Interviewer: The target is a RelE/StbE family mRNA interferase toxin from a type II toxin-antitoxin system of Turicimonas muris: MKEFVASSRLKKDIKLAKKRHKDLTLFKEIVRLLMSEQPLPASVKDHLLIGNWAGYRELHLEPDFLFIYENRPEQIYGIRLGSHSDLF

The starting design is a 65-residue minibinder: QHIDFSPYGDFSKITDAQYRELLRMAAVLREASKGDSDEAIQAYFYLLMVETAIEAYEKRKRAEQ

Here is the predicted structure of the unmutated complex.
């Protein structure tokens, strides 16, 4: 199992998502799968980012609700959570 | 306020006593994770880790039947 480490910005993103009453059920399940090194559902379209985000991965909890993270050898490092306009 | 999770890192080795401790930790963390403080956000991530270990143990026990 890998540890989950949240960036300072991810903590702020989560606070905002809670204030917006976003359903975090799928986010919780995705984090559990990542920590357990289990396959993600194909529907989240998990993929590598390129360019300025090279080395990070992105997945879609909803069409416009994204999770950006890094899959490190011993930890899952959570970077951002939000809409495309929140993150980009 | 960090939690040492290394005793629970190998899910195949979680004992019944450790499982009962994880259940107690989860109950405390569920209450601590309510709200929007930095402490509640930290408790939320600890809860995710504890719940992952609990589910792994219960899944293993179901498979052993």

Where do they meet?

Designer: Every structure and binding outcome here is a computed prediction, not a measurement. The binder's second helix lies across target strand residues Glu3, Phe4 and Ala6 and helical residues including Ile14, Val31 and Met35. Binder Asp38 and Glu51 form salt bridges with target Lys15 and Lys28, and a binder loop covers target Met1.

Interviewer: I only have budget for better binders. Does Met49 to Asn with Glu55 to Leu qualify?

Designer: It qualifies; predicted binding rises sharply, making this the running best. Both sit in the second helix. Met49 rests against target Glu3 and Met35, whereas Asn49 keeps Met35 and hydrogen-bonds to the backbone of target Phe4. Position 55 only grazes target Arg32 either way. The hydrogen bond is the likelier cause, though neither mutation is isolated.

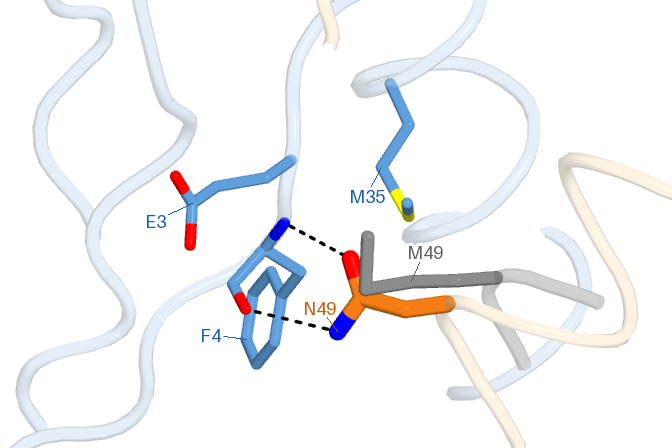
Met49 to Asn, with the old side chain gray, the new one orange, and target Glu3, Phe4 and Met35 blue. Here and below, any dashes link polar atoms that lie close in one sampled model; some don't hold up in repeat predictions, and the text doesn't count them.

Interviewer: Tell me plainly whether Phe45 to Tyr with Glu51 to Pro helps or harms.

Designer: Neither, really, in the prediction, so both are dropped. Tyr45 keeps target Phe4 and Ala6 but leaves Leu10, Ile14 and Phe27, and Pro51 gives up salt bridges to target Lys28 and Arg32. New contacts elsewhere, including binder Asp36 pairing with target Lys19, may compensate.

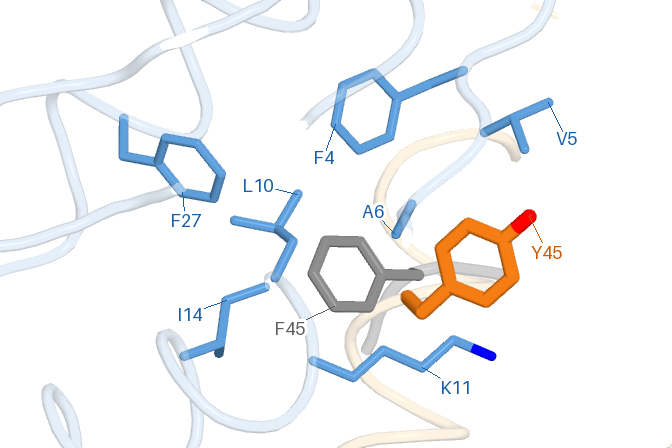
Phe45 to Tyr beside target Phe4, Ala6, Leu10, Ile14 and Phe27.

Interviewer: Is the binder improved by Tyr8 to Asn with Asp36 to Glu?

Designer: It appears not; predicted binding holds level, and neither loop mutation is kept. Tyr8 only brushes target Met1 and Lys2, so Asn has little to lose. Glu36 meets target Lys19 as Asp does, with the same charge.

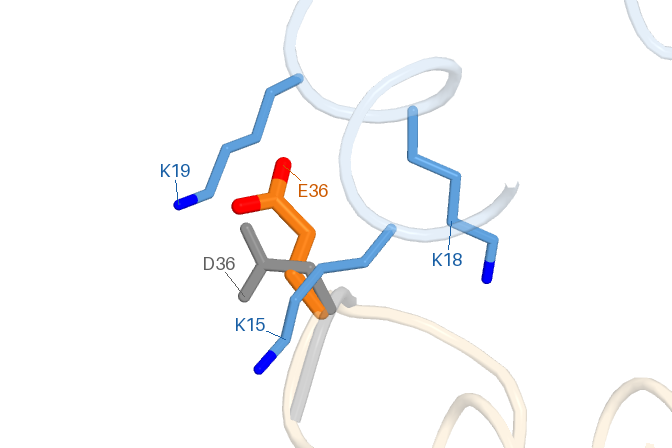
Asp36 to Glu near target Lys15, Lys18 and Lys19.

Interviewer: Does Ile41 to Tyr with Ala56 to Ser earn a place in my budget?

Designer: It doesn't; predicted binding goes down. In the second helix, Tyr41 keeps target Lys11, Lys15 and Lys18 and adds Ile14, but binder Ser33 and Gly35 lose their backbone hydrogen bonds to Lys18. The larger ring may push that stretch away. Position 56 stays clear of the target, though it could matter indirectly.

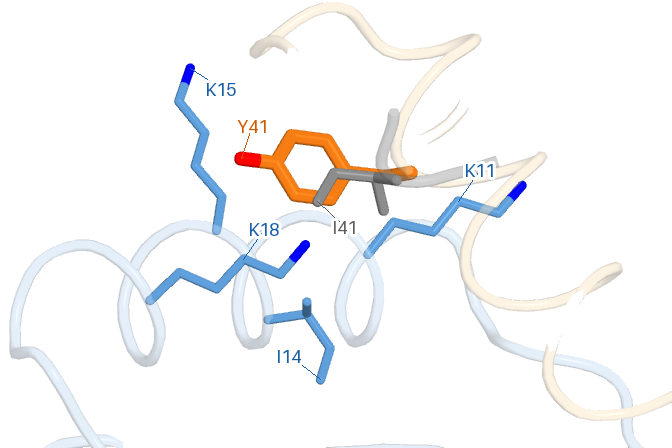
Ile41 to Tyr among target Lys11, Ile14, Lys15 and Lys18.

Interviewer: Does Gly9 to Arg help or harm?

Designer: Neither, by the prediction, so the running best stands. In the loop, Gly9 skims target Met1, while Arg9 forms a salt bridge with target Glu3. Such pairs often earn little when water competes for both charges.

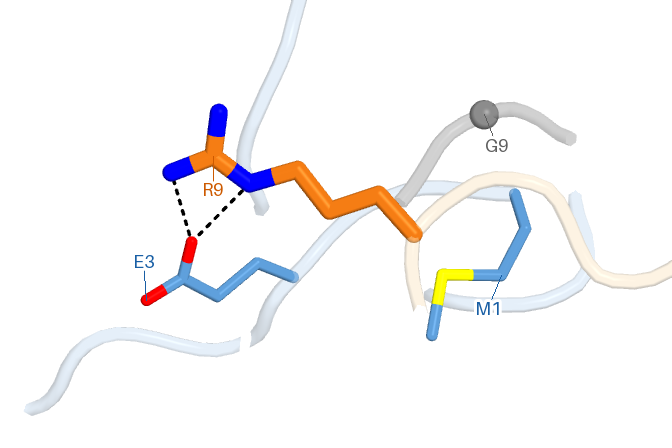
Gly9 to Arg near target Met1 and Glu3, with the old binder laid onto the new pose.

Interviewer: Is Phe45 to Ala with Asn49 to Met an improvement?

Designer: It appears not; modelled binding worsens greatly. Phe45 spans target Phe4, Ala6, Leu10, Lys11, Ile14 and Phe27, whereas Ala hardly reaches Phe4. Met49 still lies against Phe4 but has no side-chain amide to bond with its backbone. Either loss could be responsible.

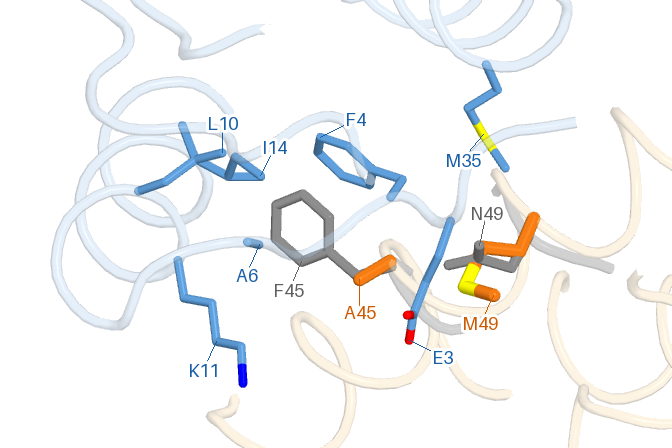
Phe45 to Ala and Asn49 to Met facing target Phe4, Ala6, Ile14 and Met35.

Interviewer: Does Leu55 to Gln qualify for the budget?

Designer: It doesn't; computed binding is flat, and Leu stays. Gln turns a glancing contact with target Arg32 into a hydrogen bond, to no evident benefit. This suggests that position 55 need not be hydrophobic.

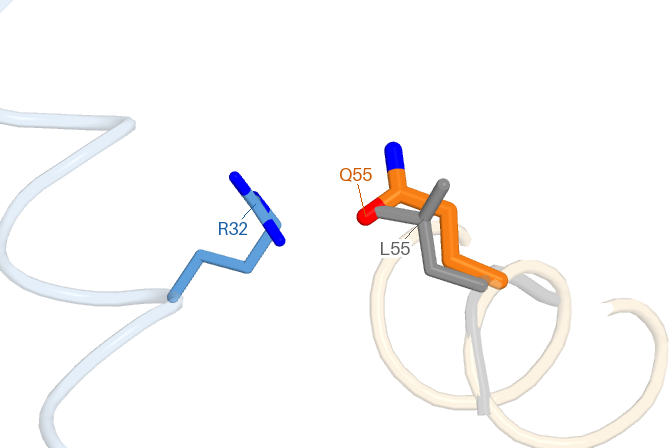
Leu55 to Gln beside target Arg32.

Interviewer: Plainly, does Tyr44 to Glu with Glu51 to Trp help or harm?

Designer: It harms predicted binding severely. From the second helix, Tyr44 covers target Ile14, Lys18, Leu24 and Lys28; Glu offers only a salt bridge to Lys18, which loses its hydrogen bonds to the binder's backbone. Trp51 also forfeits the salt bridges to target Lys28 and Arg32. Since Pro is tolerated at 51 in another pairing, I suspect Glu44 more.

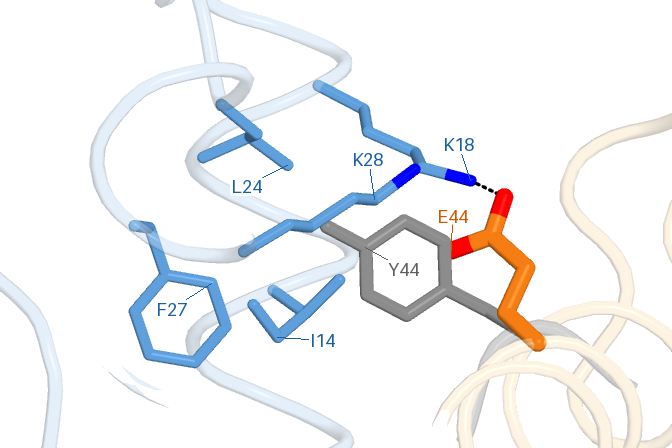
Tyr44 to Glu among target Ile14, Lys18, Leu24, Phe27 and Lys28.

Interviewer: Is the binder improved by Leu48 to Ile?

Designer: It appears not; the prediction hardly moves, so Leu stays. Both isomers lean on target Lys28 from the second helix. Binder Tyr44 gains target Phe27 while binder Asn49 loses target Met35, perhaps an even trade.

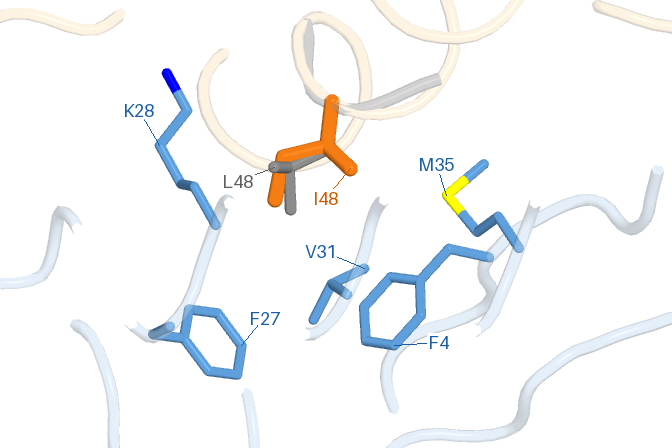
Leu48 to Ile near target Phe4, Phe27, Lys28, Val31 and Met35.

Interviewer: Would Leu48 to Ala be worth paying for?

Designer: No; expected binding is flat. Ala lets go of target Lys28 and only just reaches Val31 and Met35, while binder Asp36 gains a salt bridge to target Lys19. Bulk at 48 seems dispensable in this candidate.

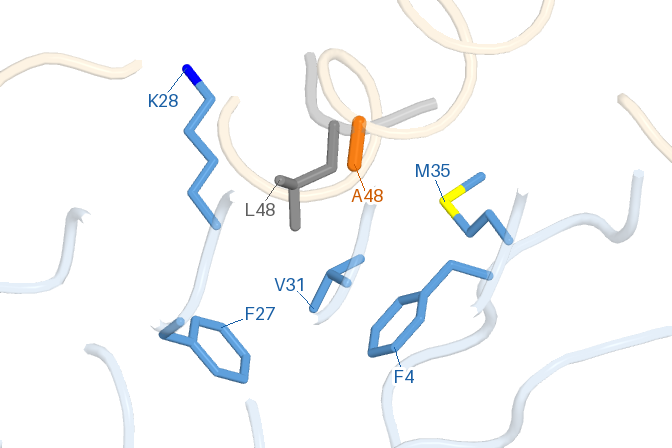
Leu48 to Ala near target Phe4, Phe27, Lys28, Val31 and Met35.

Interviewer: Does Phe45 to Val help or harm?

Designer: It helps predicted binding, and Val45 joins the running best. Val keeps target Phe4 and Ala6 but gives up Leu10, Lys11, Ile14 and Phe27. The contacts alone don't explain the gain; a compact side chain may let the helix sit more comfortably against the strand.

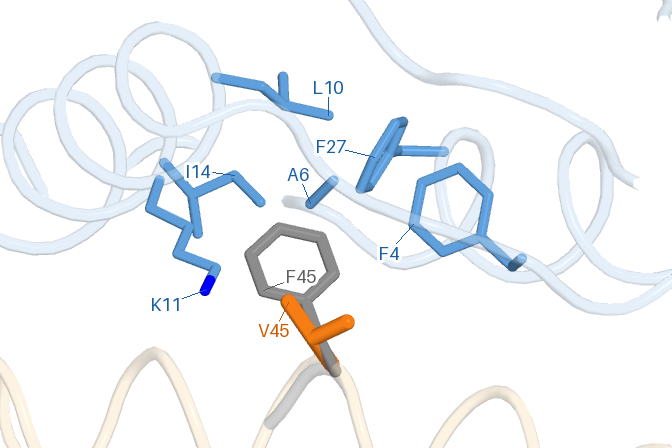
Phe45 to Val facing target Phe4, Ala6, Leu10, Lys11, Ile14 and Phe27.

Interviewer: Is that design improved by Gly9 to Arg together with Leu48 to Ile?

Designer: It appears so; predicted binding rises, and both carry forward. Where Gly skims target Met1, Arg9 makes a backbone-to-backbone hydrogen bond with it and a salt bridge to target Glu74. Ile48 meets target Phe4 and Lys28 as Leu does, and binder Glu51 regains a salt bridge to Lys28. Each mutation is neutral alone alongside Phe45, so the gain may depend on their pairing or on Val45.

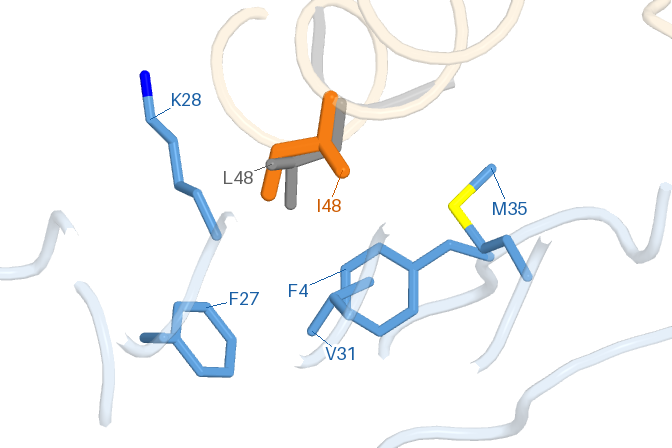
Leu48 to Ile beside target Phe4, Phe27, Lys28, Val31 and Met35.

Interviewer: Does Arg9 to Leu with Tyr44 to Leu make the budget?

Designer: It doesn't; computed binding is flat. Leu9 keeps the backbone bond to target Met1 and trades the Glu74 salt bridge for packing against target Met1 and Glu3. Leu44 has a much lighter hold than Tyr on target Ile14, Leu24 and Lys28, so the ring seems optional.

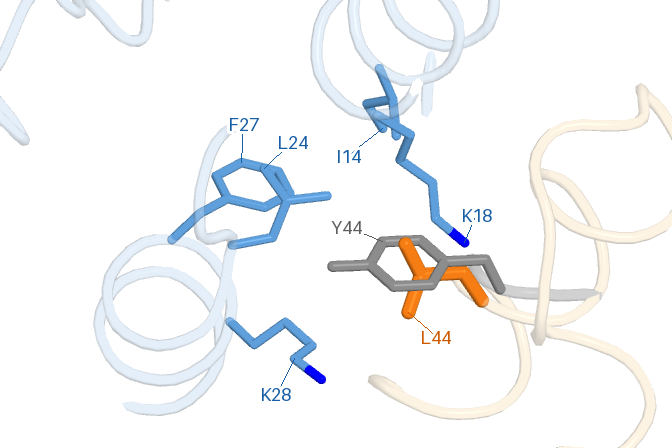
Tyr44 to Leu among target Ile14, Lys18, Leu24, Phe27 and Lys28.

Interviewer: Help or harm: Arg9 to Ile with Asp36 to Tyr?

Designer: Neither, really, as modelled, and neither is kept. Ile9 also loses target Glu74 and retains the Met1 backbone bond, which may matter more than the charge. Tyr36 adds target Lys18 to its Lys19 contact, while binder Gly35 loses its hydrogen bond to Lys18.

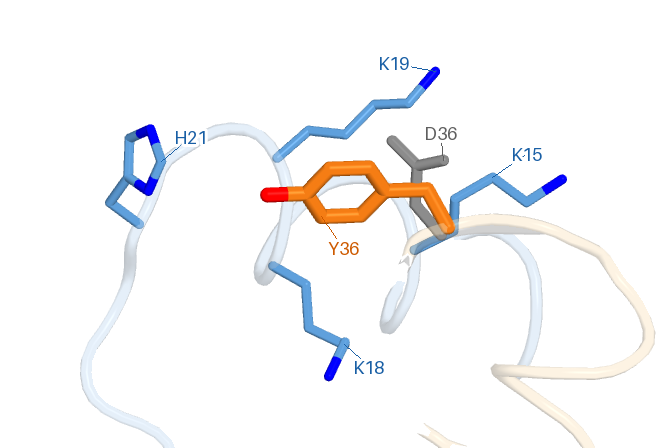
Asp36 to Tyr near target Lys15, Lys18, Lys19 and His21.

Interviewer: Does Phe5 to Asp improve the binder?

Designer: It appears not; predicted binding is much the same, so Phe stays. Phe5 touches target Glu3 from the loop, whereas Asp makes no lasting contact, and binder Gln42 loses its hydrogen bond to target Lys11. Neither interaction looks essential.

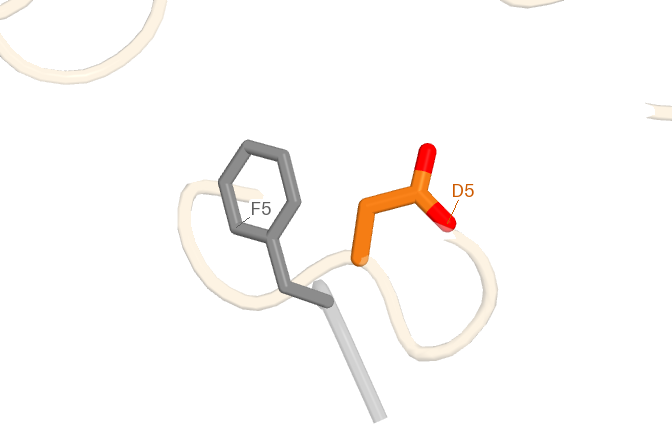
Phe5 to Asp, with the old binder laid onto the new pose and no target residue close enough to draw.

Interviewer: Does Val45 to Phe with Asn49 to Met qualify?

Designer: It doesn't; predicted binding falls steeply. Phe45 recovers its broad contact, including target Leu10, Ile14 and Phe27, but Met49 loses the bond to the target's Phe4 backbone. Candidates that restore Met49 fare poorly with either a small or a large residue at 45, which points to Asn49 without isolating it.

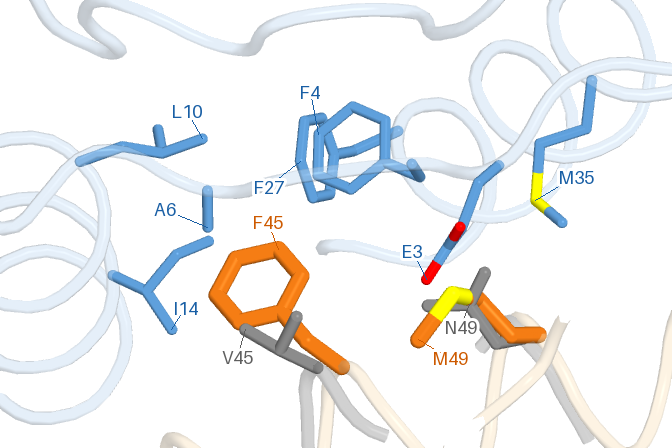
Val45 to Phe and Asn49 to Met facing target Phe4, Ala6, Leu10, Ile14, Phe27 and Met35.

Interviewer: Tell me whether Gly35 to Glu with Thr52 to Tyr helps or harms.

Designer: It harms modelled binding greatly. Glu35 loses the loop's backbone hydrogen bond to target Lys18, perhaps because that geometry needs glycine's flexibility. In the second helix, Thr52 rests on target Met35; Tyr spreads onto Arg32 and Ser36 too, and may crowd binder Asn49, which loses Met35. Either could do the damage.

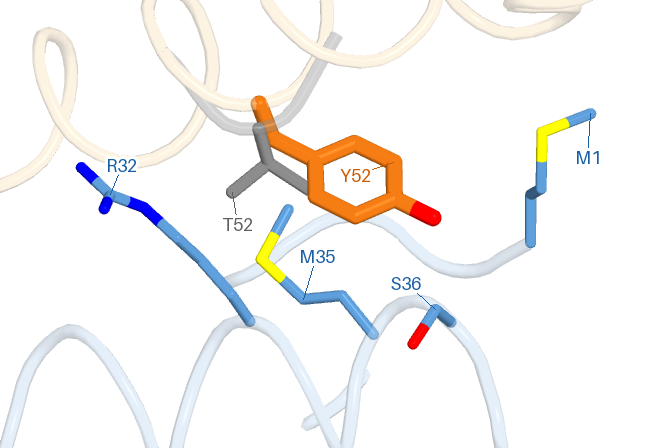
Thr52 to Tyr near target Met1, Arg32, Met35 and Ser36.

Interviewer: Is the binder improved by Phe11 to Leu?

Designer: It appears so; predicted binding goes up, and Leu11 enters the running best. Both side chains meet target Met1 from the loop, but now binder Ala53 reaches it too. The smaller Leu may let Met1 settle closer, outweighing binder Glu51's lost salt bridge to target Lys28.

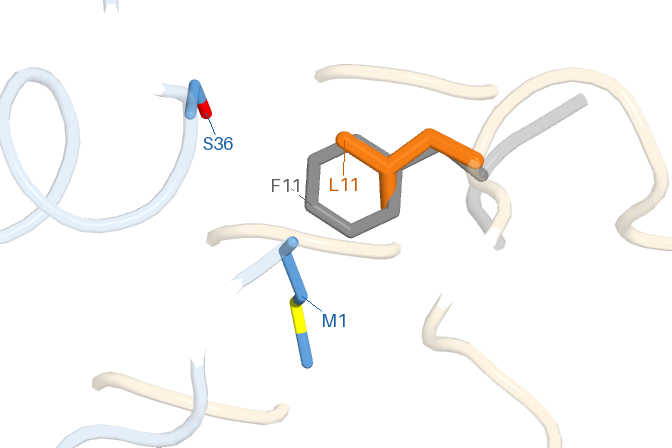
Phe11 to Leu beside target Met1 and Ser36.

Interviewer: Should my budget cover Glu51 to Tyr?

Designer: No; computed binding is flat, and Glu stays. Tyr replaces the salt bridge to target Arg32 with a faint touch, suggesting that this charge pair contributes little.

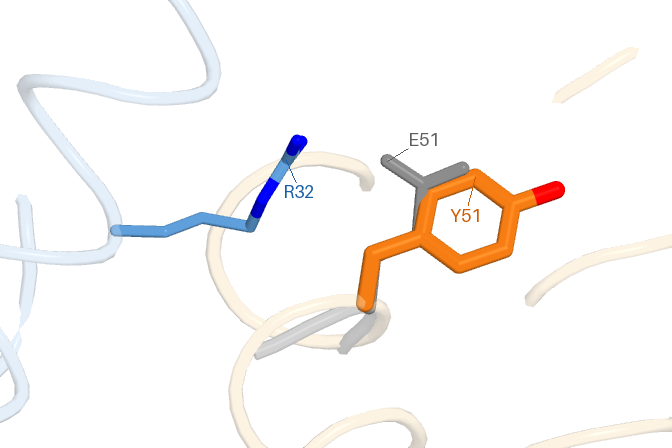
Glu51 to Tyr beside target Arg32.

Interviewer: Which candidate is best overall?

Designer: The one carrying Gly9 to Arg, Phe11 to Leu, Phe45 to Val, Leu48 to Ile, Met49 to Asn and Glu55 to Leu. It is predicted to bind far better than the start, with a confidently modelled interface. Its sequence is: QHIDFSPYRDLSKITDAQYRELLRMAAVLREASKGDSDEAIQAYVYLINVETAILAYEKRKRAEQ

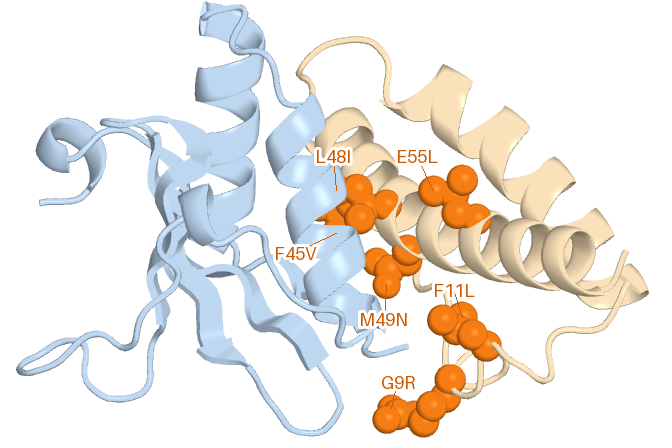
The whole final complex, with the target pale blue, the binder pale orange, and side chains that differ from the start as orange spheres.

Interviewer: So what does this target want from a binder?

Designer: The predictions favor a helix with Asn49 hydrogen-bonded to the target's Phe4 backbone and a compact, hydrophobic Val45 over target Phe4 and Ala6. Binder Ile41, Tyr44 and Ile48 supply nonpolar surface for target Ile14, Val31 and the neighboring lysines. Around target Met1, they favor a backbone bond from binder position 9, with Leu11, Thr52 and Ala53 close by.

Binder positions 5, 36, 51 and 55 look tolerant, and extra contacts or salt bridges are no guarantee of better predicted binding. The predictions disfavor Phe relative to Val at 45. From paired mutations only, they also warn against Met at 49, Tyr at 41, Glu at 44, and Glu35 with Tyr52. All those paired candidates lose hydrogen bonding either to the target's Phe4 backbone or from the binder's backbone to target Lys18, so those interactions look worth protecting.